Mutations in a minibinder modelled against chloramphenicol acetyltransferase

The target was bacterial chloramphenicol acetyltransferase.

Target sequence: MGDHSTRAVWESGIFGEVDKLIIGKFCSIASGATFMLAGNQGHRHDWVSSFPFDVSRFGDKVKSGFERAGDTVIGNDVWIGSECVIMPGVKIGDGAVIGARTVVTKDVDPYSVVVGNPGQAIKKRFTEMQIEMLLEMKWWDWSIEILQENMDLMCSADIEALFERFRYFEK

Starting binder sequence: MEEITIEVKSGRRVPVKVDMVDDDEIEVKVNDHVIVVPLDDDDDGEVEAVMRIVDDDDGGKIEVVVRVKR

Computed backbone of the complex, before any changes:
């Protein structure tokens, strides 16, 4: 459950926000990356007007257009390049790479490489089978000792060899 | 490595700038105010850092809570 005192404040001021930015393990975030939180701030592109009349001089008994985007979630092993902008509520999957100065406007699948404004996936880092192996291993949850023992493969392209080791030391 | 949660309580959209330099710390910047939180300080500790900002033009208050879970 969320913080009850925080919820009470935001219920009285509907432009308040309790959406979280969550960043998983082993992420690299370069300088100037900006995460835009707080949803649409009352601006509705799907209403007759996008102007937020409720927070203006017209505000008495005016319907608010505010809508939260939800939590912004960055997975594990994500690399976000310099000066990227992450729009509210976006989910960036494990192992994704976001090129410098990308504006991420929608969710990013695991192990995708995304560039541009608006951000577009231009490729996957690995084959579907390799991605499945990485997502099963979840090496970001391994102990420090296990990671150190396998650093030779962590610092290589050989996902299959790492996966074979993983099968034995899990049990 | 660490899972990081940043909560921002504000009456408006709040750009949050994040820089994770050398895996030793996270720098979180909101409206030119900066909080720096160490990442590798403890084995099992959870770190919580709080930054409270008063926006001078409209009297708005911004509270930023950074939690780092090892």
């Amino acid at each position: 459950m969320g913080d009850h005192s925080t919820r009470a404040v935001w219920e009285s001021g509907i432009f308040g926000e309790v959406d979280k930015l969550i960043i998983g393990k082993f992420c690299s975030i370069a300088s100037g990356a900006t995460f835009m939180l707080a949803g649409n701030q009352g601006h509705r592109h799907d209403w007759v007007s996008s102007f937020p009349f409720d927070v203006s001089r017209f505000g008495d008994k005016v319907k608010s257009g505010f809508e939260r985007a939800g939590d912004t979630v960055i997975g594990n092993d994500v690399w976000i390049g310099s000066e990227c902008v992450i729009m509210p509520g976006v989910k960036i999957g494990d192992g994704a790479v976001i090129g410098a100065r990308t504006v991420v406007t929608k969710d990013v699948d695991p192990y995708s490489v995304v560039v541009g404004n608006p951000g577009q996936a231009i490729k996957k880092r690995f084959t579907e089978m390799q991605i499945e192996m990485l997502l099963e291993m979840k090496w970001w949850d391994w102990s420090i000792e296990i990671l150190q023992e396998n650093m030779d493969l962590m610092c290589s392209a050989d996902i299959e060899a790492l996966f074979e080791r993983f099968r034995y030391f899990e049990k | 490595m660490e899972e990081i949660t940043i909560e921002v309580k504000s009456g408006r959209r709040v750009p949050v700038k994040v820089d994770m330099v050398d895996d030793d710390e996270i720098e979180v910047k909101v409206n030119d105010h900066v909080i720096v939180v160490p990442l590798d300080d403890d084995d099992d500790g959870e770190v919580e850092a709080v930054m409270r900002i008063v926006d001078d033009d409209d009297g708005g208050k911004i509270e930023v809570v950074v939690r780092v879970k090892r």

Each effect described here was judged from a predicted interface, so structures and outcomes alike were computed rather than measured.

The first mutant carried Ile6→Met in the binder's first strand, where isoleucine lay against target Leu21 and shared a backbone hydrogen bond with it. The calculation disfavored the change, and the starting design was retained. No reliable pose emerged. A β-branched side chain may brace this strand pairing better than flexible methionine.

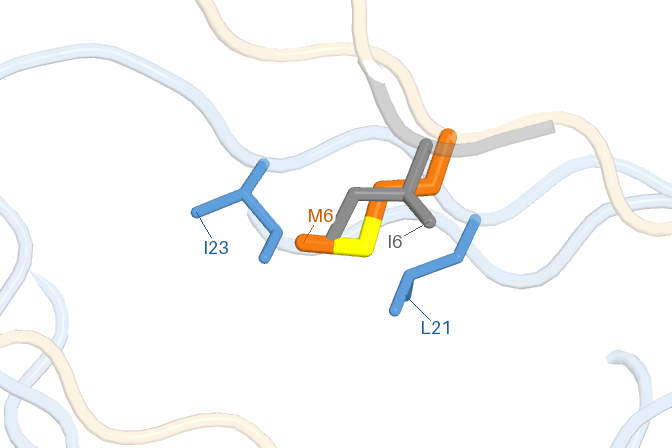
Ile6→Met near target Leu21 and Ile23, with the old side chain gray, the new one orange and target residues blue. Each close-up shows one of several predicted models, with close polar atoms joined by dashes; the text counts only contacts that most of the models share.

Met1→Gln + Val14→Ile + Asp19→Trp altered three binder sites. Met1 had rested on target Lys25 and Phe26, Val14 had grazed target residues 35–38, and Asp19 had hydrogen-bonded to target Ser31. Binding was predicted to diminish sharply, and the mutant was discarded. Its placement was uncertain, and no single mutation could be blamed.

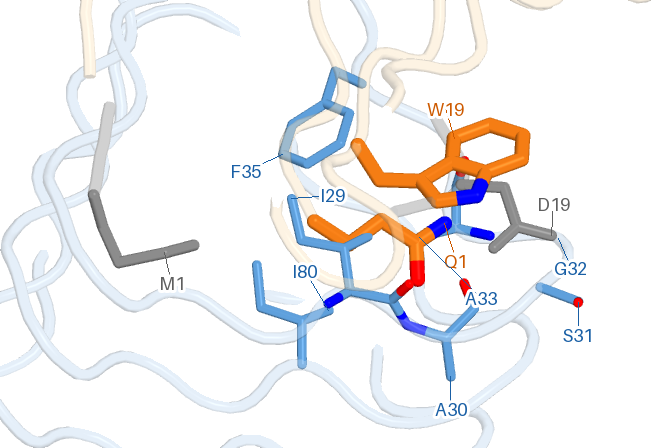
Asp19→Trp and Met1→Gln laid onto the earlier pose, with target residues including Ile29, Ser31 and Phe35.

In Arg13→Lys + Asp19→Ser, the binder gave up a loop arginine that touched target Met36 and Gln41, along with the aspartate bonded to target Ser31. The pair was predicted to be highly deleterious and was dropped. Lysine preserved the charge and serine could still hydrogen-bond, but without a dependable pose the cause remained unclear.

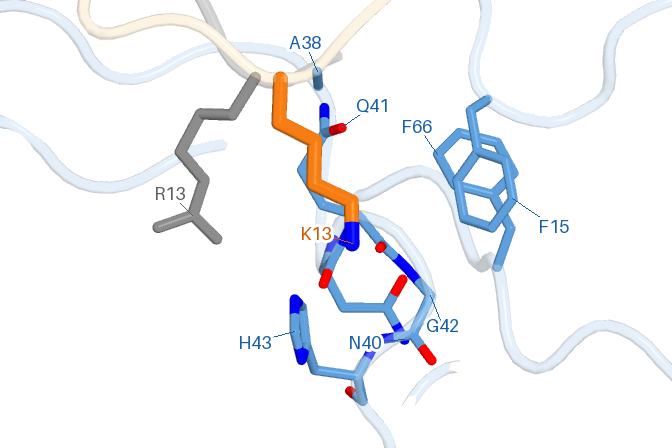
Arg13→Lys laid onto the earlier pose, near target Asn40, Gln41 and Phe66.

Ile4→Asn replaced a first-strand binder residue whose backbone bonded to target Ile23. The calculation strongly disfavored it and could not settle on a pose, so the starting design stood. Asparagine is polar and a poor strand former, and it probably undermined the pairing beside a hydrophobic target residue.

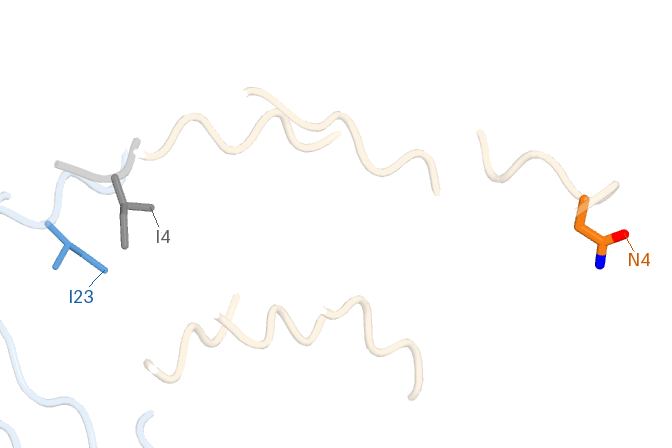
Ile4→Asn laid onto the earlier pose, beside target Ile23.

Val8→Ile + Ser10→Thr added a carbon at each of two binder positions. Val8 had contacted target Leu37, and the loop residue Ser10 had made a backbone hydrogen bond with target Gly16. The pair was predicted to boost binding and became the best design so far. Ile8 kept the Leu37 contact and gained a backbone bond with target Asp19, while the backbone of Thr10 bonded to target Arg68. Extended strand pairing may have outweighed the accompanying loss of binder Asp19's bond to target Ser31, though the two mutations were not separated.

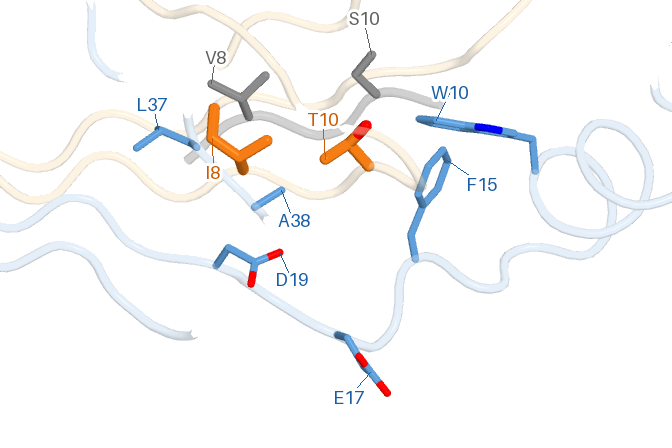
Val8→Ile and Ser10→Thr near target Trp10, Phe15, Asp19 and Leu37.

Arg70→Tyr changed the binder's terminal residue, which had only brushed target Lys25. It was predicted to diminish binding greatly and was not kept. Tyrosine found no stable partner, the binder shifted, and binder Thr10 lost its bond to target Arg68. The old residue's slight contact did not explain so large an effect.

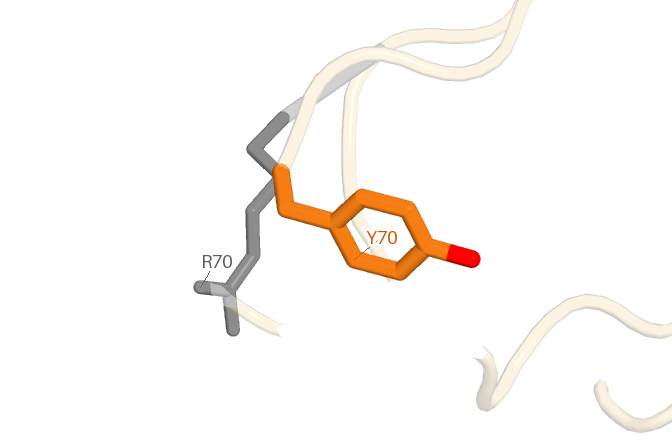
Arg70→Tyr, with the old binder laid onto the new pose and no target residue near enough to draw.

Glu2→Trp + Ile4→Arg + Asp19→Gly combined the binder residue paired with target Ile23, Ile4, with two marginal ones: Glu2 near target residues 23–25 and Asp19 near target Ser31. Strongly disfavored by the calculation, this mutant was set aside. In its shifted pose all three new residues made only glancing contact, and the backbone bonds from binder positions 4 and 8 were gone. Disrupted strand pairing was a plausible cause, consistent with the earlier polar substitution at position 4.

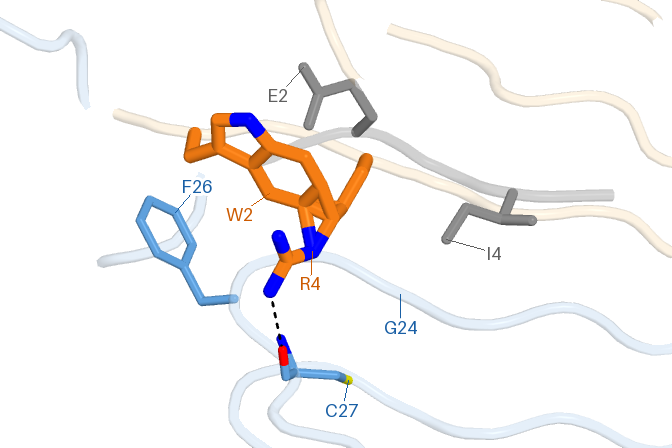
Ile4→Arg and Glu2→Trp near target Gly24, Phe26 and Cys27, with the old binder laid onto the new pose.

Val16→Trp + Lys17→Leu lay in the binder's second strand. Val16 had paired with the backbone of target Phe35 and touched target Leu37, while Lys17 had leaned on target Thr34. The prediction was severely deleterious, and neither mutation was retained. No trustworthy pose was found. An indole may have been too bulky for the valine's place, although the leucine could also have contributed.

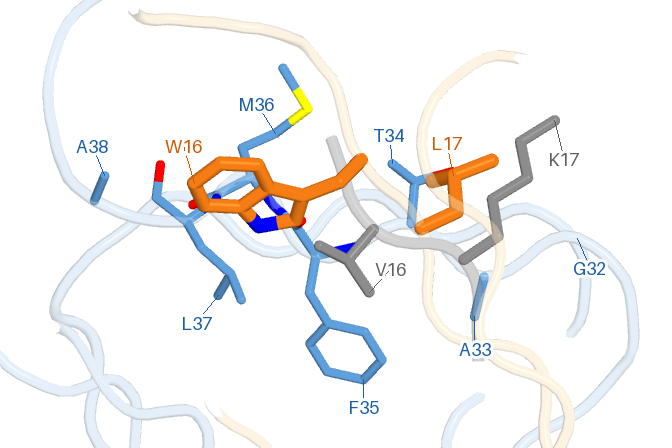
Val16→Trp and Lys17→Leu laid onto the earlier pose, alongside target Thr34, Phe35 and Leu37.

Arg13→Gln shortened and neutralized the binder loop residue lying against target Met36, Gly39, Asn40 and Gln41. The calculation favored this mutant, which became the best design so far. Glutamine preserved all four contacts and added a hydrogen bond to the backbone of Gly39. Its amide probably had a more suitable reach for this polar target loop than the long guanidinium side chain.

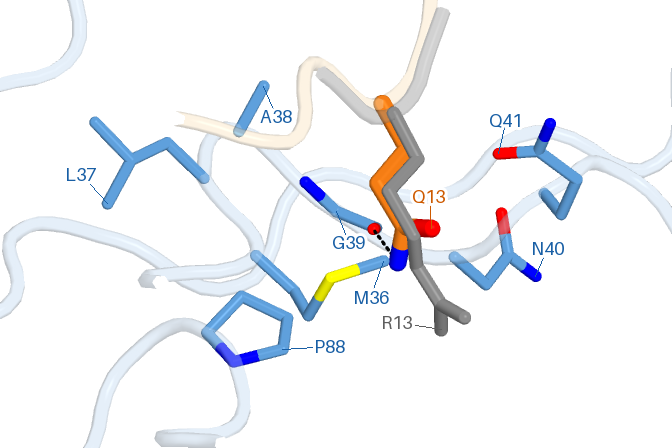
Arg13→Gln beside target Met36, Gly39, Asn40 and Gln41.

Thr5→Glu placed an acid where the binder's first strand touched target Lys20. It was predicted to be neutral, and the best design so far was unchanged. Glutamate kept the contact and formed a salt bridge with the lysine. The cost of desolvating both charges may have cancelled their attraction.

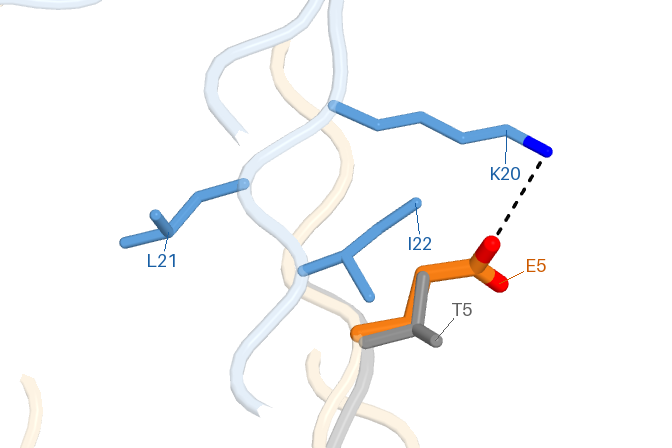
Thr5→Glu beside target Lys20, Leu21 and Ile22.

Glu7→Leu + Pro15→Tyr altered one residue in each of the binder's first two strands, which had touched target Val18 and Met36, respectively. The calculation registered little difference, and the pair was not adopted. Leu7 additionally reached target Lys20, while Tyr15 reached target Thr34 and hydrogen-bonded to target Gln41. These gains may have been offset as binder Val18 lost its contacts with target Ala33 and Phe35.

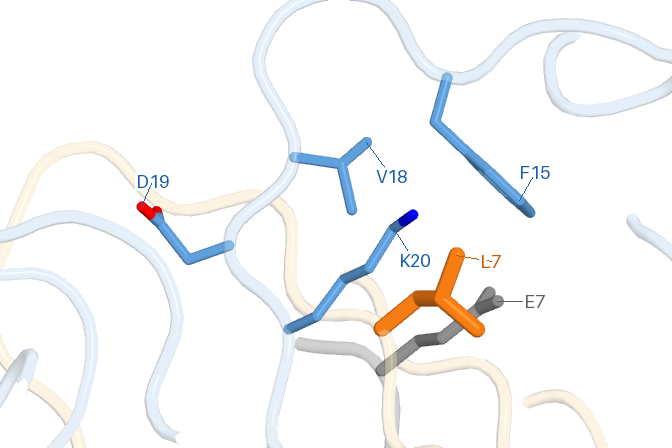
Glu7→Leu near target Phe15, Val18, Asp19 and Lys20.

Glu2→Leu + Thr5→Glu + Thr10→Ala involved binder residues that had, in turn, skirted target residues 23–25, touched target Lys20 and bonded through the backbone to target Arg68. The combination was predicted to be beneficial and became the best design so far. Glu5 again formed its salt bridge, while Leu2 and Ala10 made only light contacts. The pose shifted, bringing binder Glu3 against target Lys25 and binder Ile8 against target Asp19 and Ala38. Since Thr5→Glu alone had been neutral, the gain probably required one or both other mutations, perhaps through this reseating.

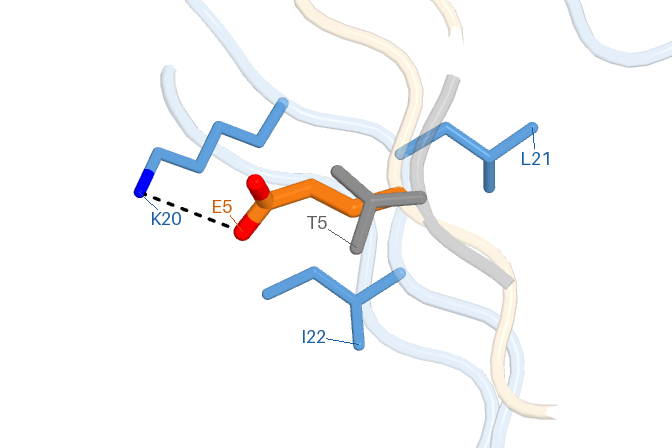
Thr5→Glu in the triple mutant, with target Lys20, Leu21 and Ile22.

Ile8→Val + Asp23→Glu trimmed the binder side chain nestled among target Asp19, Leu37 and Ala38, and lengthened a loop residue with no lasting target contact. Binding was predicted to diminish, so the pair was dropped. Val8 retained the backbone bond and the Leu37 contact but no longer packed against Asp19 or Ala38, and Glu23 remained unengaged. Isoleucine's extra carbon was the likelier loss, in keeping with the earlier gain when it was introduced.

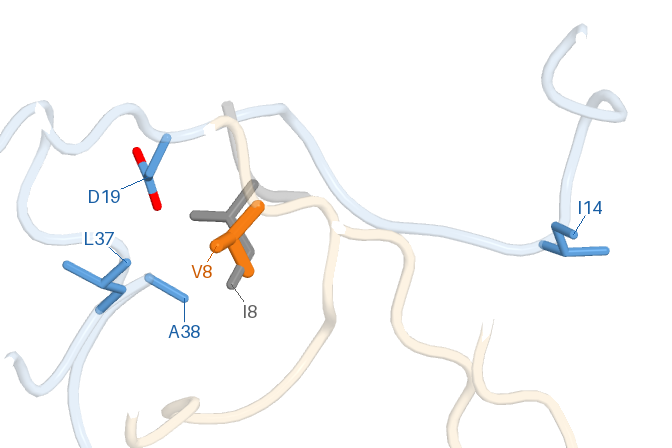
Ile8→Val among target Ile14, Asp19, Leu37 and Ala38.

Glu7→Pro + Lys9→Arg flanked binder Ile8. Glu7 had contacted target Val18 and Lys20, while Lys9 had lain along target Ile14 and hydrogen-bonded to the backbone of target Phe15. The calculation heavily disfavored the mutant, and it was not carried forward. The binder moved, leaving both new residues scarcely in contact. Proline lacks an amide hydrogen and probably distorted the strand, though the lost lysine bond may also have mattered.

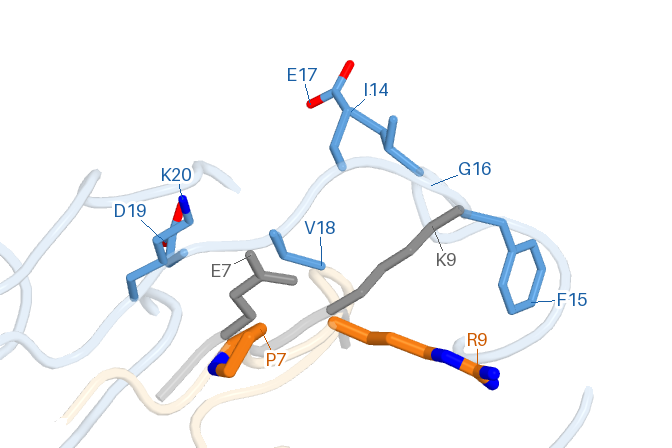
Glu7→Pro and Lys9→Arg alongside target Ile14, Phe15, Val18 and Lys20.

Glu3→Pro + Arg52→Phe removed two binder charges. Glu3 had touched target Lys25, and Arg52, in the fifth strand, had formed a salt bridge with target Glu11 and a hydrogen bond to the backbone of target Gly13. A large drop in binding was predicted, and the pair was abandoned. Pro3 touched target Lys25 and Phe26, but Phe52 held no target contact, and in the shifted pose binder Ile8 lost its backbone bond. Phenylalanine could replace neither of arginine's polar interactions, and proline may have strained the first strand.

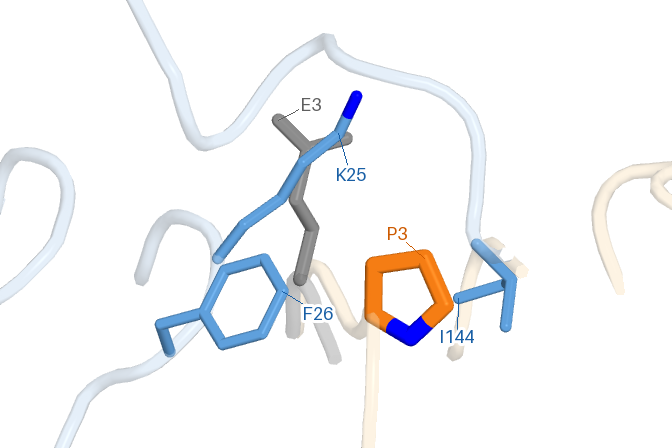
Glu3→Pro near target Lys25, Phe26 and Ile144, with the old binder laid onto the new pose.

Arg12→Glu + His33→Gln reversed a binder loop charge at the fringe of target Leu37, Ala38, Asn40 and Phe66, and replaced a fourth-strand histidine resting on target His4. This was predicted to be markedly deleterious and was discarded. Glu12 touched target Gln41, Gln33 found no steady partner, and binder Ile8 slipped off target Asp19 and Ala38. Either the charge reversal or the lost ring contact could have displaced the binder.

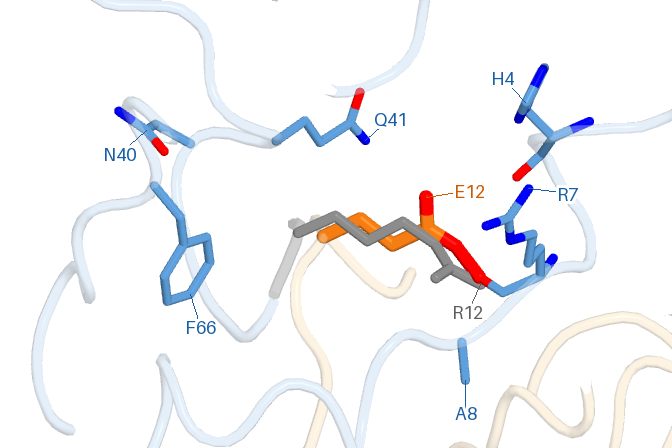
Arg12→Glu near target His4, Arg7, Asn40, Gln41 and Phe66.

Ile4→Met + Gln13→Ser changed the binder residue paired with target Ile23 and the glutamine that contacted target Met36 and bonded to target Gly39, Asn40 and Gln41. The calculation disfavored the pair, leaving the best design so far in place. Met4 kept its backbone bond and gained side-chain contact with Ile23. Ser13 kept the bonds to Gly39 and Asn40 but lost the Gln41 bond and the Met36 contact. Serine's short reach was a likely cause, although methionine may also have stiffened the strand less than isoleucine.

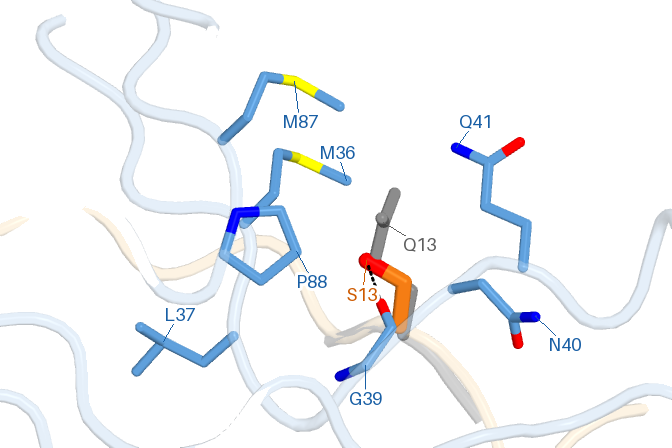
Gln13→Ser near target Met36, Gly39, Asn40 and Gln41.

The best design overall therefore differed from the start by Glu2→Leu + Thr5→Glu + Val8→Ile + Ser10→Ala + Arg13→Gln. The calculation favored it by a wide margin and modelled its interface with confidence.

Final binder sequence: MLEIEIEIKAGRQVPVKVDMVDDDEIEVKVNDHVIVVPLDDDDDGEVEAVMRIVDDDDGGKIEVVVRVKR

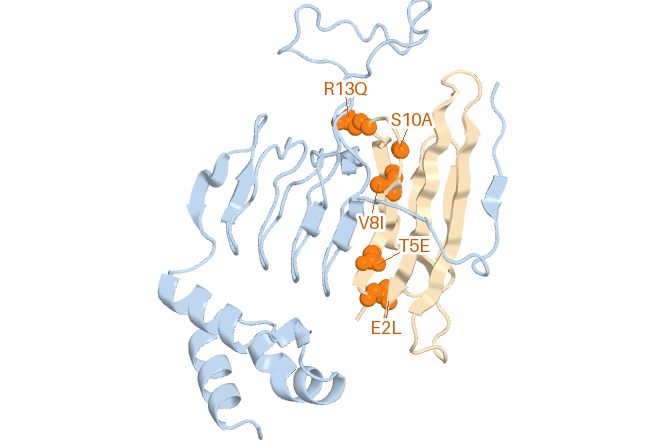
The final complex, with the target pale blue, the binder pale orange and side chains that differ from the start as orange spheres.

For this target, the predictions favored a binder that paired two strands with the target's backbone: binder positions 4, 6 and 8 with target Ile23, Leu21 and Asp19, and binder positions 14 and 16 with target Leu37 and Phe35. β-Branched hydrophobic residues suited these sites, with isoleucine at 4, 6 and 8 and valine at 14 and 16. Around them, the preferred design had glutamine at 13 for the target's Gly39–Gln41 loop, lysine at 9 for the backbone of target Phe15, arginine at 52 for target Glu11 and histidine at 33 against target His4. Only the glutamine among these four was tested alone. A salt bridge to target Lys20 brought no predicted benefit by itself.

The predictions argued against asparagine at binder position 4, methionine at 6 and tyrosine at 70. Less certainly, because they came with other mutations, they also argued against proline in the first strand, arginine at 4, tryptophan at 16, glutamate at 12 and shorter side chains at 8 or 13.